# A nanobody against a Pseudomonadaceae helix-turn-helix protein

The target was a DNA-binding helix-turn-helix domain-containing protein from Pseudomonadaceae, or possibly one domain of it. The site was a largely helical surface, with hydrophobic side chains bordered by polar and charged ones. Every structure and binding effect here was computed, and none was measured.

Target sequence: MGLSSPNIEAAPAGQSLGEQMEAFEAQCLRAALRQHGGAINAVMEALQLPRRTLNEKMQRHGLVREEFVGRE

Starting nanobody: QVQLVESGGGLVQAGGSLRLSCAASGSISRISFMGWYRQAPGKERELVAAIFLNIELTYYADSVKGRFTISRDNAKNTVYLQMNSLKPEDTAVYYCAAVDLEHDKIYWGQGTQVTVSS

Here is the predicted structure of the unmutated complex.
């Protein structure tokens, strides 16, 4: 096998600070949305985010409010 | 600016306990949540636990659920991580973090070493 690629090491490689922030941000948004059943005003309060900023972050992370409604 | 001061790390035998503290000072009104990350040699830094400052919502990594507890003292702007039933795989440098979600900003402490011997 002529592969010299360090795929195994690359797979566990750490994320940049920016990537870590984006990944954790998505987890926080999802947790708040799940806890509040998609109620945007409650999520805004929980995360201390203005509506515009919350909407922008949800769009960036592909989070759709309807996925959380009625599941709680 | 936000400054974070960590304490409480050290060496402990497996099965033991440690309590980490992180005191926040400065412009903390913007902080959405505080938490703890850890990084073991040769591994990725991972989020261990987080606590939101405006509501009662906490997060724990699956690897520490039931063993670690994050809490806060509102009067002192201090967050604690109680670590029980420690295992050698918990050995890492533990970093306090404070996150301003609106501005996508993370403030980090300098880290405190936790070493769990068998």
């Amino acid at each position: 096998m002529g592969l010299s690629s360090p795929n195994i090491e690359a797979a566990p490689a750490g994320q940049s600070l920016g990537e870590q922030m984006e990944a954790f941000e998505a987890q926080c948004l999802r947790a708040a949305l799940r806890q509040h059943g998609g109620a945007i005003n409650a999520v805004m309060e929980a995360l201390q985010l203005p509506r515009r900023t919350l909407n922008e972050k949800m769009q960036r992370h592909g989070l759709v409010r309807e996925e959380f409604v009625g599941r709680e | 600016q936000v400054q974070l001061v960590e304490s409480g790390g050290g060496l402990v035998q497996a099965g033991g306990s440690l309590r980490l503290s992180c005191a926040a000072s400065g412009s903390i009104s913007r902080i959405s949540f505080m938490g703890w990350y850890r990084q073991a040699p040769g591994k990725e830094r991972e989020l261990v636990a987080a606590i939101f400052l405006n509501i009662e919502l906490t997060y724990y990594a699956d690897s520490v659920k039931g063993r670690f507890t994050i809490s806060r003292d509102n009067a002192k702007n201090t967050v604690y991580l109680q670590m029980n039933s420690l295992k050698p795989e918990d050995t890492a440098v533990y970093y306090c973090a404070a996150v301003d979600l609106e501005h996508d900003k993370i403030y980090w402490g300098q880290g405190t070493q936790v070493t769990v011997s068998s």

Numbering runs sequentially along each chain, not by an antibody scheme. Each candidate was made from the parent sequence, the best design at that point, and compared with it.

## The CDR loops across the helical face

The first candidate carried E56P and L101G, and its complex was predicted to be less tight than the starting one. Binder Glu56 had no steady contact, but Leu101 had rested against target Glu25 and Leu47, its backbone hydrogen-bonded to target Lys57. No reliable pose emerged, perhaps because glycine removed that packing and loosened CDR3.

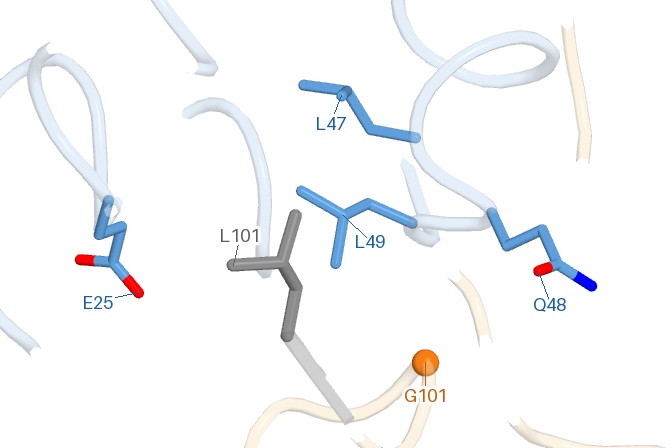
L101G beside target Glu25, Leu47 and Leu49, with the old side chain gray, the new orange and the target blue. Throughout, dashed lines are the polar contacts of just the one model drawn; the text counts only contacts that most of the models share.

Once F33L, F52S and I106F were in the sequence, predicted affinity was higher, and all three were kept. The pose shifted. Leu33 lay against target Met21, Phe24 and Glu25, where phenylalanine had met Phe24 and Cys28. Position 52 left target Leu47 to graze Phe24 and Cys28, while Phe106 reached target Gly18 as well as Met21.

Framework Tyr37 and Arg45 engaged target Leu17, the tyrosine hydrogen-bonding to its backbone, although Ser32 lost its bond to the backbone of target Leu47. Removing two bulky rings may have let the nanobody settle more snugly.

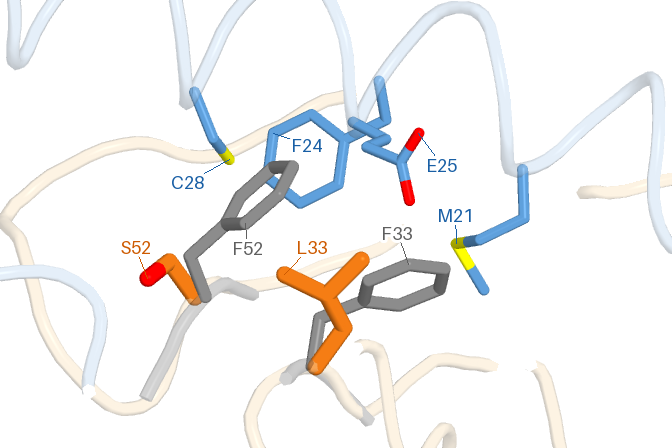
F33L and F52S with target Met21, Phe24, Glu25 and Cys28.

## The edge at target Leu47 and Gln48

When S32N, N54K and E102T were introduced, predicted binding declined. Ser32 had lacked a steady partner, Asn54 had touched target Leu47 and Gln48 and hydrogen-bonded to the former's backbone, and Glu102 had leaned on target Pro50. Without a dependable pose, the cause was unclear.

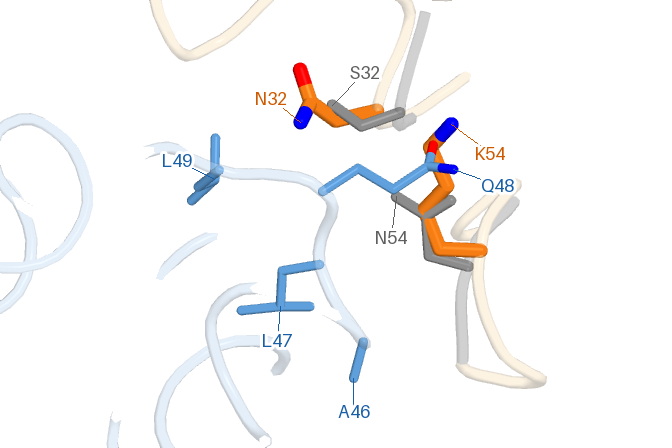
N54K and S32N near target Ala46 through Leu49.

With N54D, T58G and Y59H, the binder was predicted to rank far below the parent sequence. It could not be placed confidently. Aspartate may have given up Asn54's hydrogen bond to target Leu47, while the other mutations shrank two side chains bordering target Phe24.

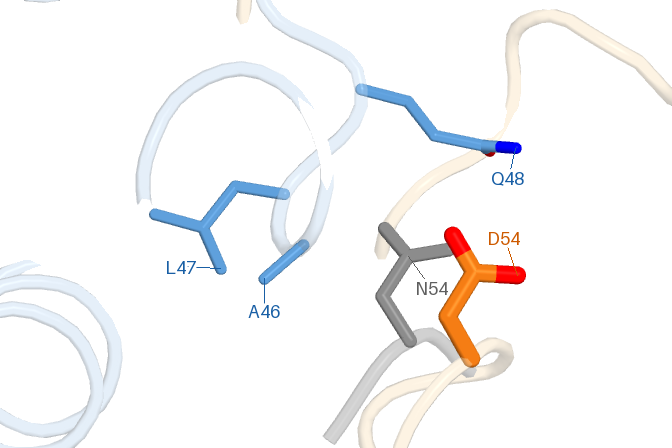
N54D beside target Ala46, Leu47 and Gln48.

The S32N, M34V and N54K variant was modelled to bind more tightly and became the parent sequence. Asn32 took over hydrogen bonding to the backbone of target Leu47, Lys54 stayed against target Leu47 and Gln48, and Val34 brushed target Met21, where methionine had made no steady contact. S32N and N54K had already lost alongside E102T, so their company evidently mattered.

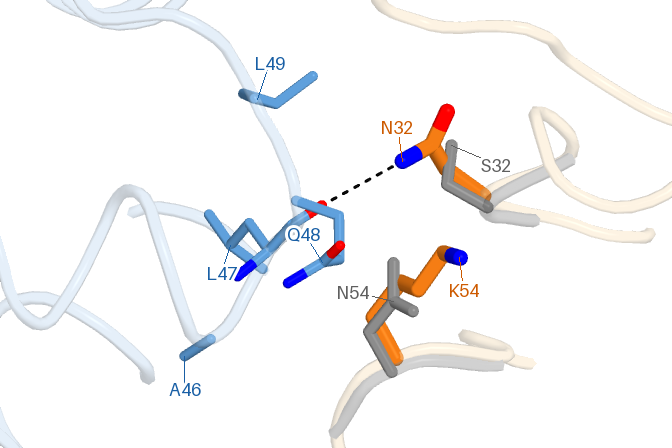
N54K and S32N with target Ala46, Leu47, Gln48 and Leu49.

## Around target Phe24 and Cys28

Once Y59L and L101Y were in place, computed affinity was far lower. No convincing pose remained. Tyr59's ring had lain against target Phe24, and Leu101 against target Glu25 and Lys57. Either losing the first ring or adding one in CDR3 could have been responsible.

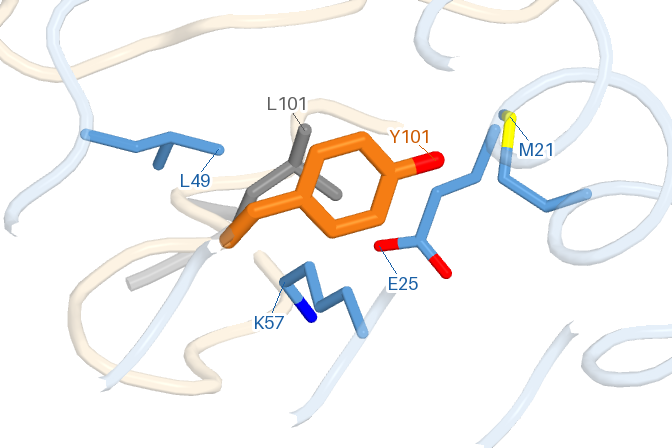
L101Y among target Met21, Glu25, Leu49 and Lys57.

When S52T and I55L were introduced, predicted binding fell steeply. Ser52 had skimmed target Phe24 and Cys28, and Ile55 had fitted against target Cys28 and Leu47. An added methyl and a relocated branch left the pose uncertain, suggesting that CDR2's fit depended closely on shape.

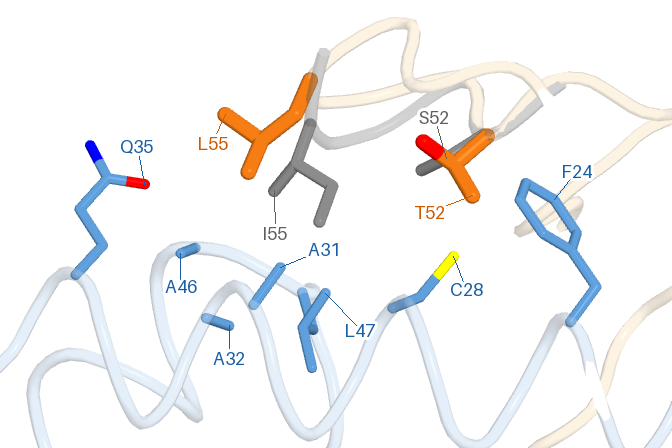
I55L and S52T near target Phe24, Cys28, Ala46 and Leu47.

With S52T, L57F and D104N, the candidate ranked far lower in predicted binding. The pose moved, leaving Thr52 grazing target Ala46. Leu57 had covered target Phe24, Gln27 and Cys28, whereas Phe57 sat on target Ala31, Ala32, Gln35, Ala46 and Leu47. Asn104 touched target Met21 and hydrogen-bonded to Lys57, replacing salt bridges to target Lys57 and Arg60. The new contacts apparently did not repay these losses, or those of Leu33 with target Met21 and Tyr37 with the target Leu17 backbone.

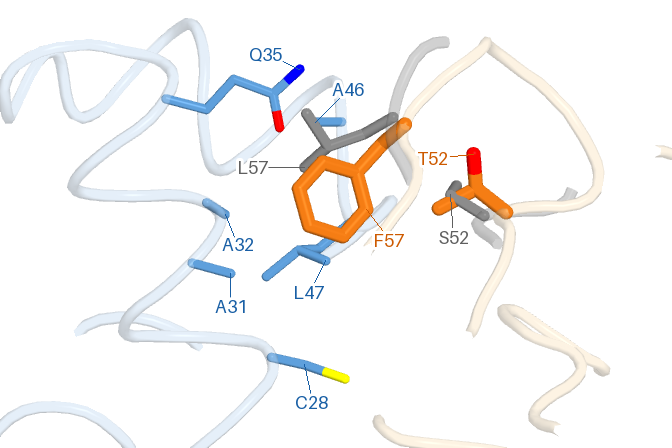
L57F and S52T with target Ala31, Ala32, Gln35, Ala46 and Leu47.

The complex with the A50Y and S52W variant was predicted to be much weaker. Both original side chains were small and faced target Phe24, so large rings probably lacked room, consistent with the absence of a reliable pose.

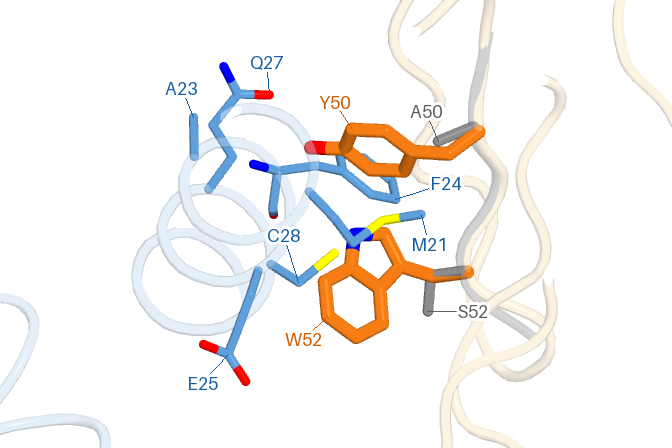
A50Y and S52W near target Met21, Phe24, Gln27 and Cys28.

Once G35R, A50L and T58L were present, expected affinity was far lower. Gly35 had just reached target Met21, while Ala50 and, more faintly, Thr58 had met target Phe24. The pose was unresolved, but all three residues grew, making crowding plausible.

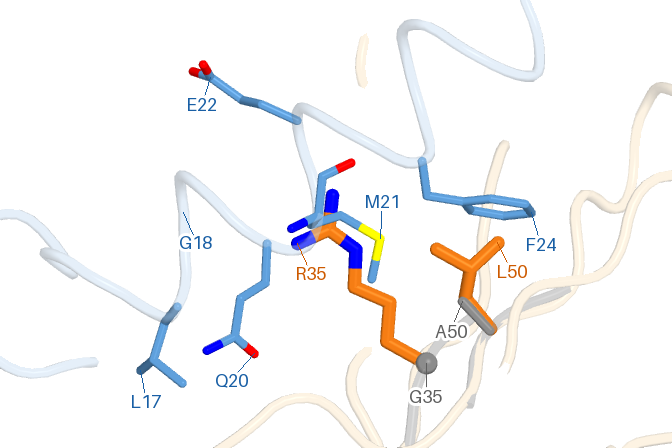
A50L and G35R beside target Leu17, Gln20, Met21 and Phe24.

When L57V and E102T were introduced, predicted binding improved, and both were carried forward. Val57 kept leucine's contacts with target Phe24, Gln27 and Cys28, and Thr102 stayed on target Pro50. The backbone of binder Thr58 gained a hydrogen bond to target Gln27, perhaps because the shorter valine allowed a closer approach.

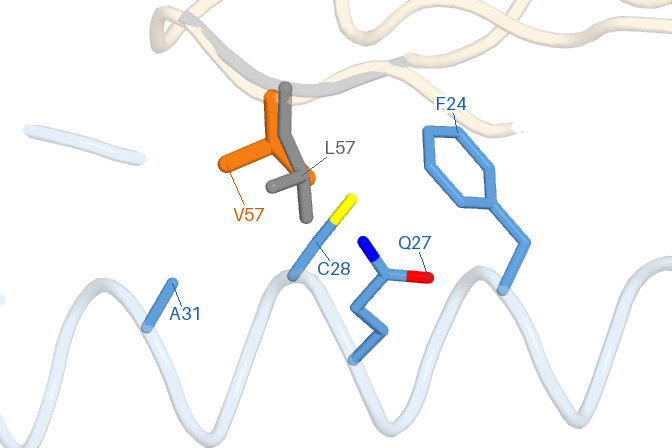
L57V with target Phe24, Gln27, Cys28 and Ala31.

## The loop periphery and the surface facing target Met21

With E56P and H103R, the binder was predicted to rank above the parent sequence, which it replaced. Neither position touched the target steadily before or after, so contacts did not explain the gain. Proline may have stiffened CDR2, or arginine improved the charge balance.

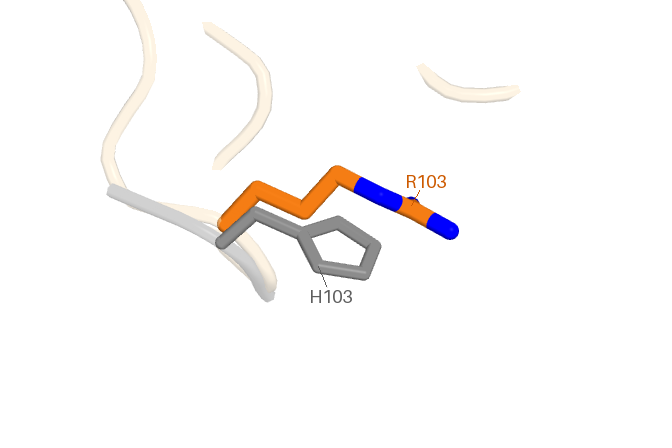
H103R, with no target residue close enough to draw.

The V34R and G35W variant was modelled to bind far less tightly. Position 34 had no steady contact in either form. Trp35 pressed on target Met21 and Phe24, where glycine had only grazed Met21, but the pose shifted. Leu33 lost target Met21 and Glu25, and Tyr37 lost its bond to target Leu17, as though the added bulk had levered the nanobody aside.

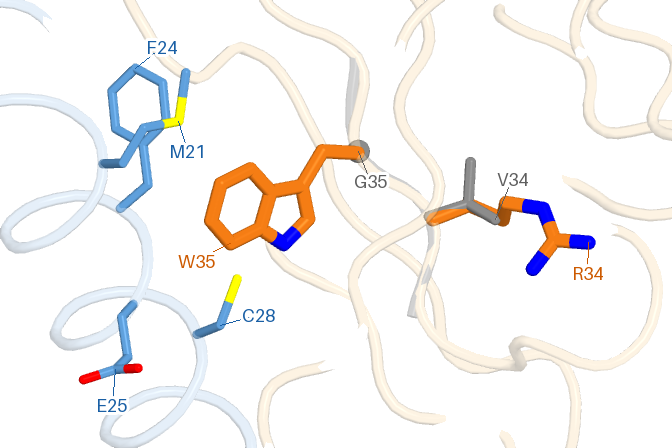
G35W and V34R with target Met21, Phe24, Glu25 and Cys28.

Once I28V, V99A and F106Q were in the sequence, predicted affinity was about unchanged, and the parent sequence stayed. Binder position 28 remained out of contact. Val99 and Phe106 had both rested on target Met21; Ala99 lost it and Gln106 scarcely reached it. Leu101's backbone bond to target Lys57 also disappeared, so these interactions seemed dispensable here.

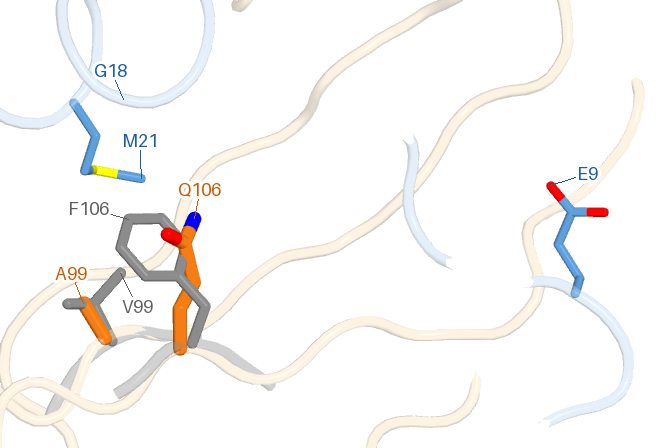
F106Q and V99A near target Glu9, Gly18 and Met21.

## CDR3 beside target Met21, Glu25 and Lys57

When S52L, L101Y and F106N were introduced, computed binding declined sharply. No trustworthy pose was found. Leu52 may have crowded target Phe24 and Cys28, Tyr101 may have fitted poorly at target Glu25 and Lys57, and Asn106 removed a ring from target Met21.

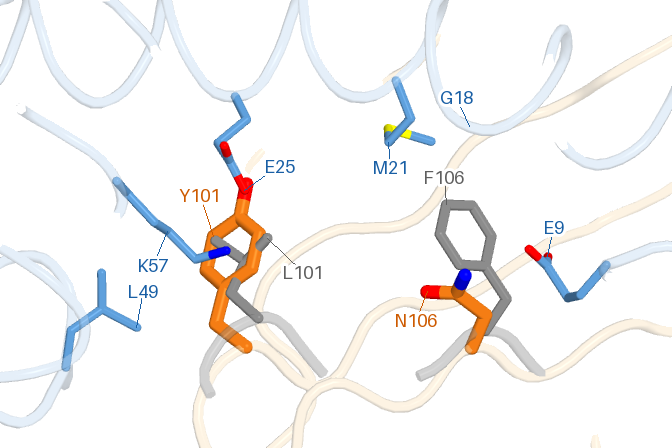
L101Y and F106N near target Gly18, Met21, Glu25 and Lys57.

With Y59S and L101F, the binder was expected to rank far below the parent sequence. Yet Ser59 still touched target Phe24, and Phe101 kept leucine's contacts while adding target Leu49. The contacts offered little explanation, although serine presents much less surface than tyrosine.

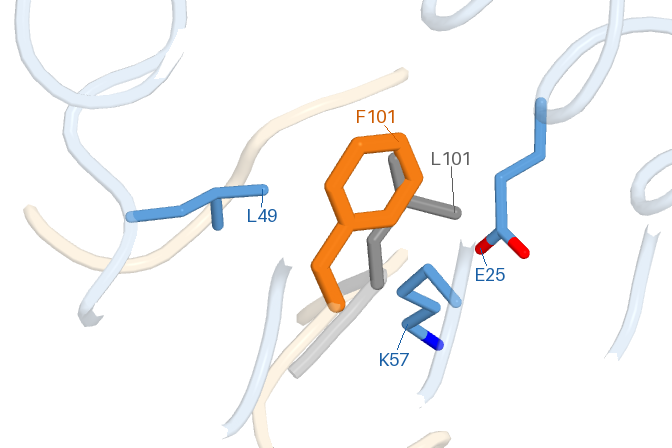
L101F with target Glu25, Leu49 and Lys57.

The complex with the K54G and F106N variant was predicted to be less tight. Position 54 traded target Leu47 and Gln48 for a glancing touch on Ala46, and position 106 traded target Met21 for one on Pro6. Leu101 gained target Leu49, but Tyr37 lost its bond to target Leu17. Since glutamine at 106 had been tolerated, Gly54 was the likelier cause, though it was not tested alone.

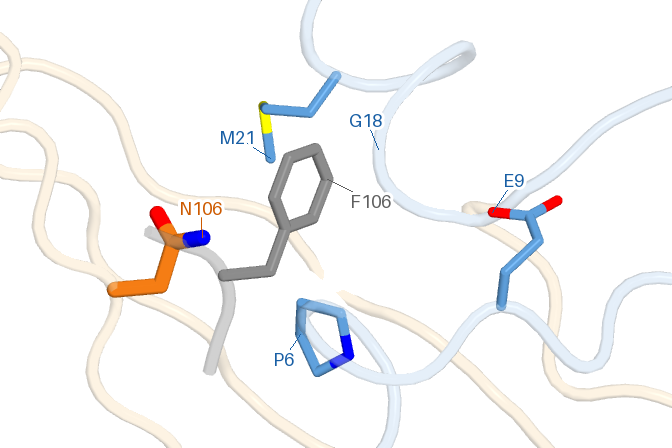
F106N with target Pro6, Glu9, Gly18 and Met21.

Once S52W, L101M and T102Y were in place, modelled affinity was far lower. The candidate had no settled pose. Tryptophan again put bulk near target Phe24, though disturbing Leu101 at target Glu25 and Lys57, or Thr102 at target Pro50, could have contributed.

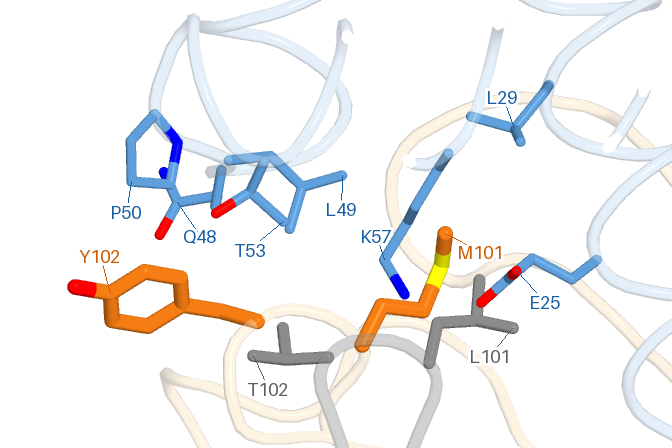
L101M and T102Y near target Glu25, Leu49, Pro50 and Lys57.

When L33V and L101V were introduced, predicted binding dropped markedly. Val33 kept target Met21 and Phe24 but lost Glu25. Val101 retained only the backbone bond to target Lys57. Valine was probably too short, as neither position now reached target Glu25.

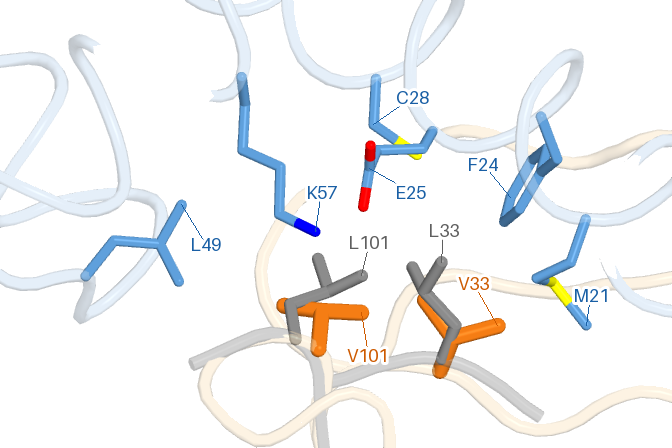
L101V and L33V with target Met21, Phe24, Glu25 and Lys57.

## The whole interface

The best design was the parent sequence established by E56P and H103R, which also carried S32N, F33L, M34V, F52S, N54K, L57V, E102T and I106F. It was predicted to bind far better than the start, with a confidently modelled interface.

Final sequence: QVQLVESGGGLVQAGGSLRLSCAASGSISRINLVGWYRQAPGKERELVAAISLKIPVTYYADSVKGRFTISRDNAKNTVYLQMNSLKPEDTAVYYCAAVDLTRDKFYWGQGTQVTVSS

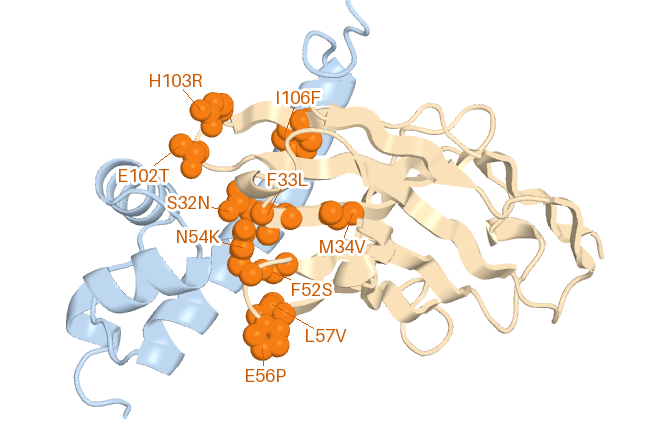
The final complex, with the target pale blue, the binder pale orange and side chains differing from the start as orange spheres.

The predictions favored a close, mostly hydrophobic fit along target Leu17, Met21, Phe24 and Cys28. Binder Tyr37, Arg45 and Trp108 held Leu17, while Leu33, Ala50, Val57 and Tyr59 surrounded Phe24, and Ile55 spanned target Cys28 and Leu47. Polar support came from Asn32 to the target Leu47 backbone, the Thr58 backbone to target Gln27, and Asp104 to target Lys57.

They also favored small residues at binder positions 35, 50 and 52, a compact aliphatic one at 57, and leucine at 33 and 101. Every candidate that replaced Ser52, Tyr59 or Leu101 fared worse, though always with other mutations present. The changes to avoid appeared to be adding bulk against the central helix and shortening the leucines that reached target Glu25.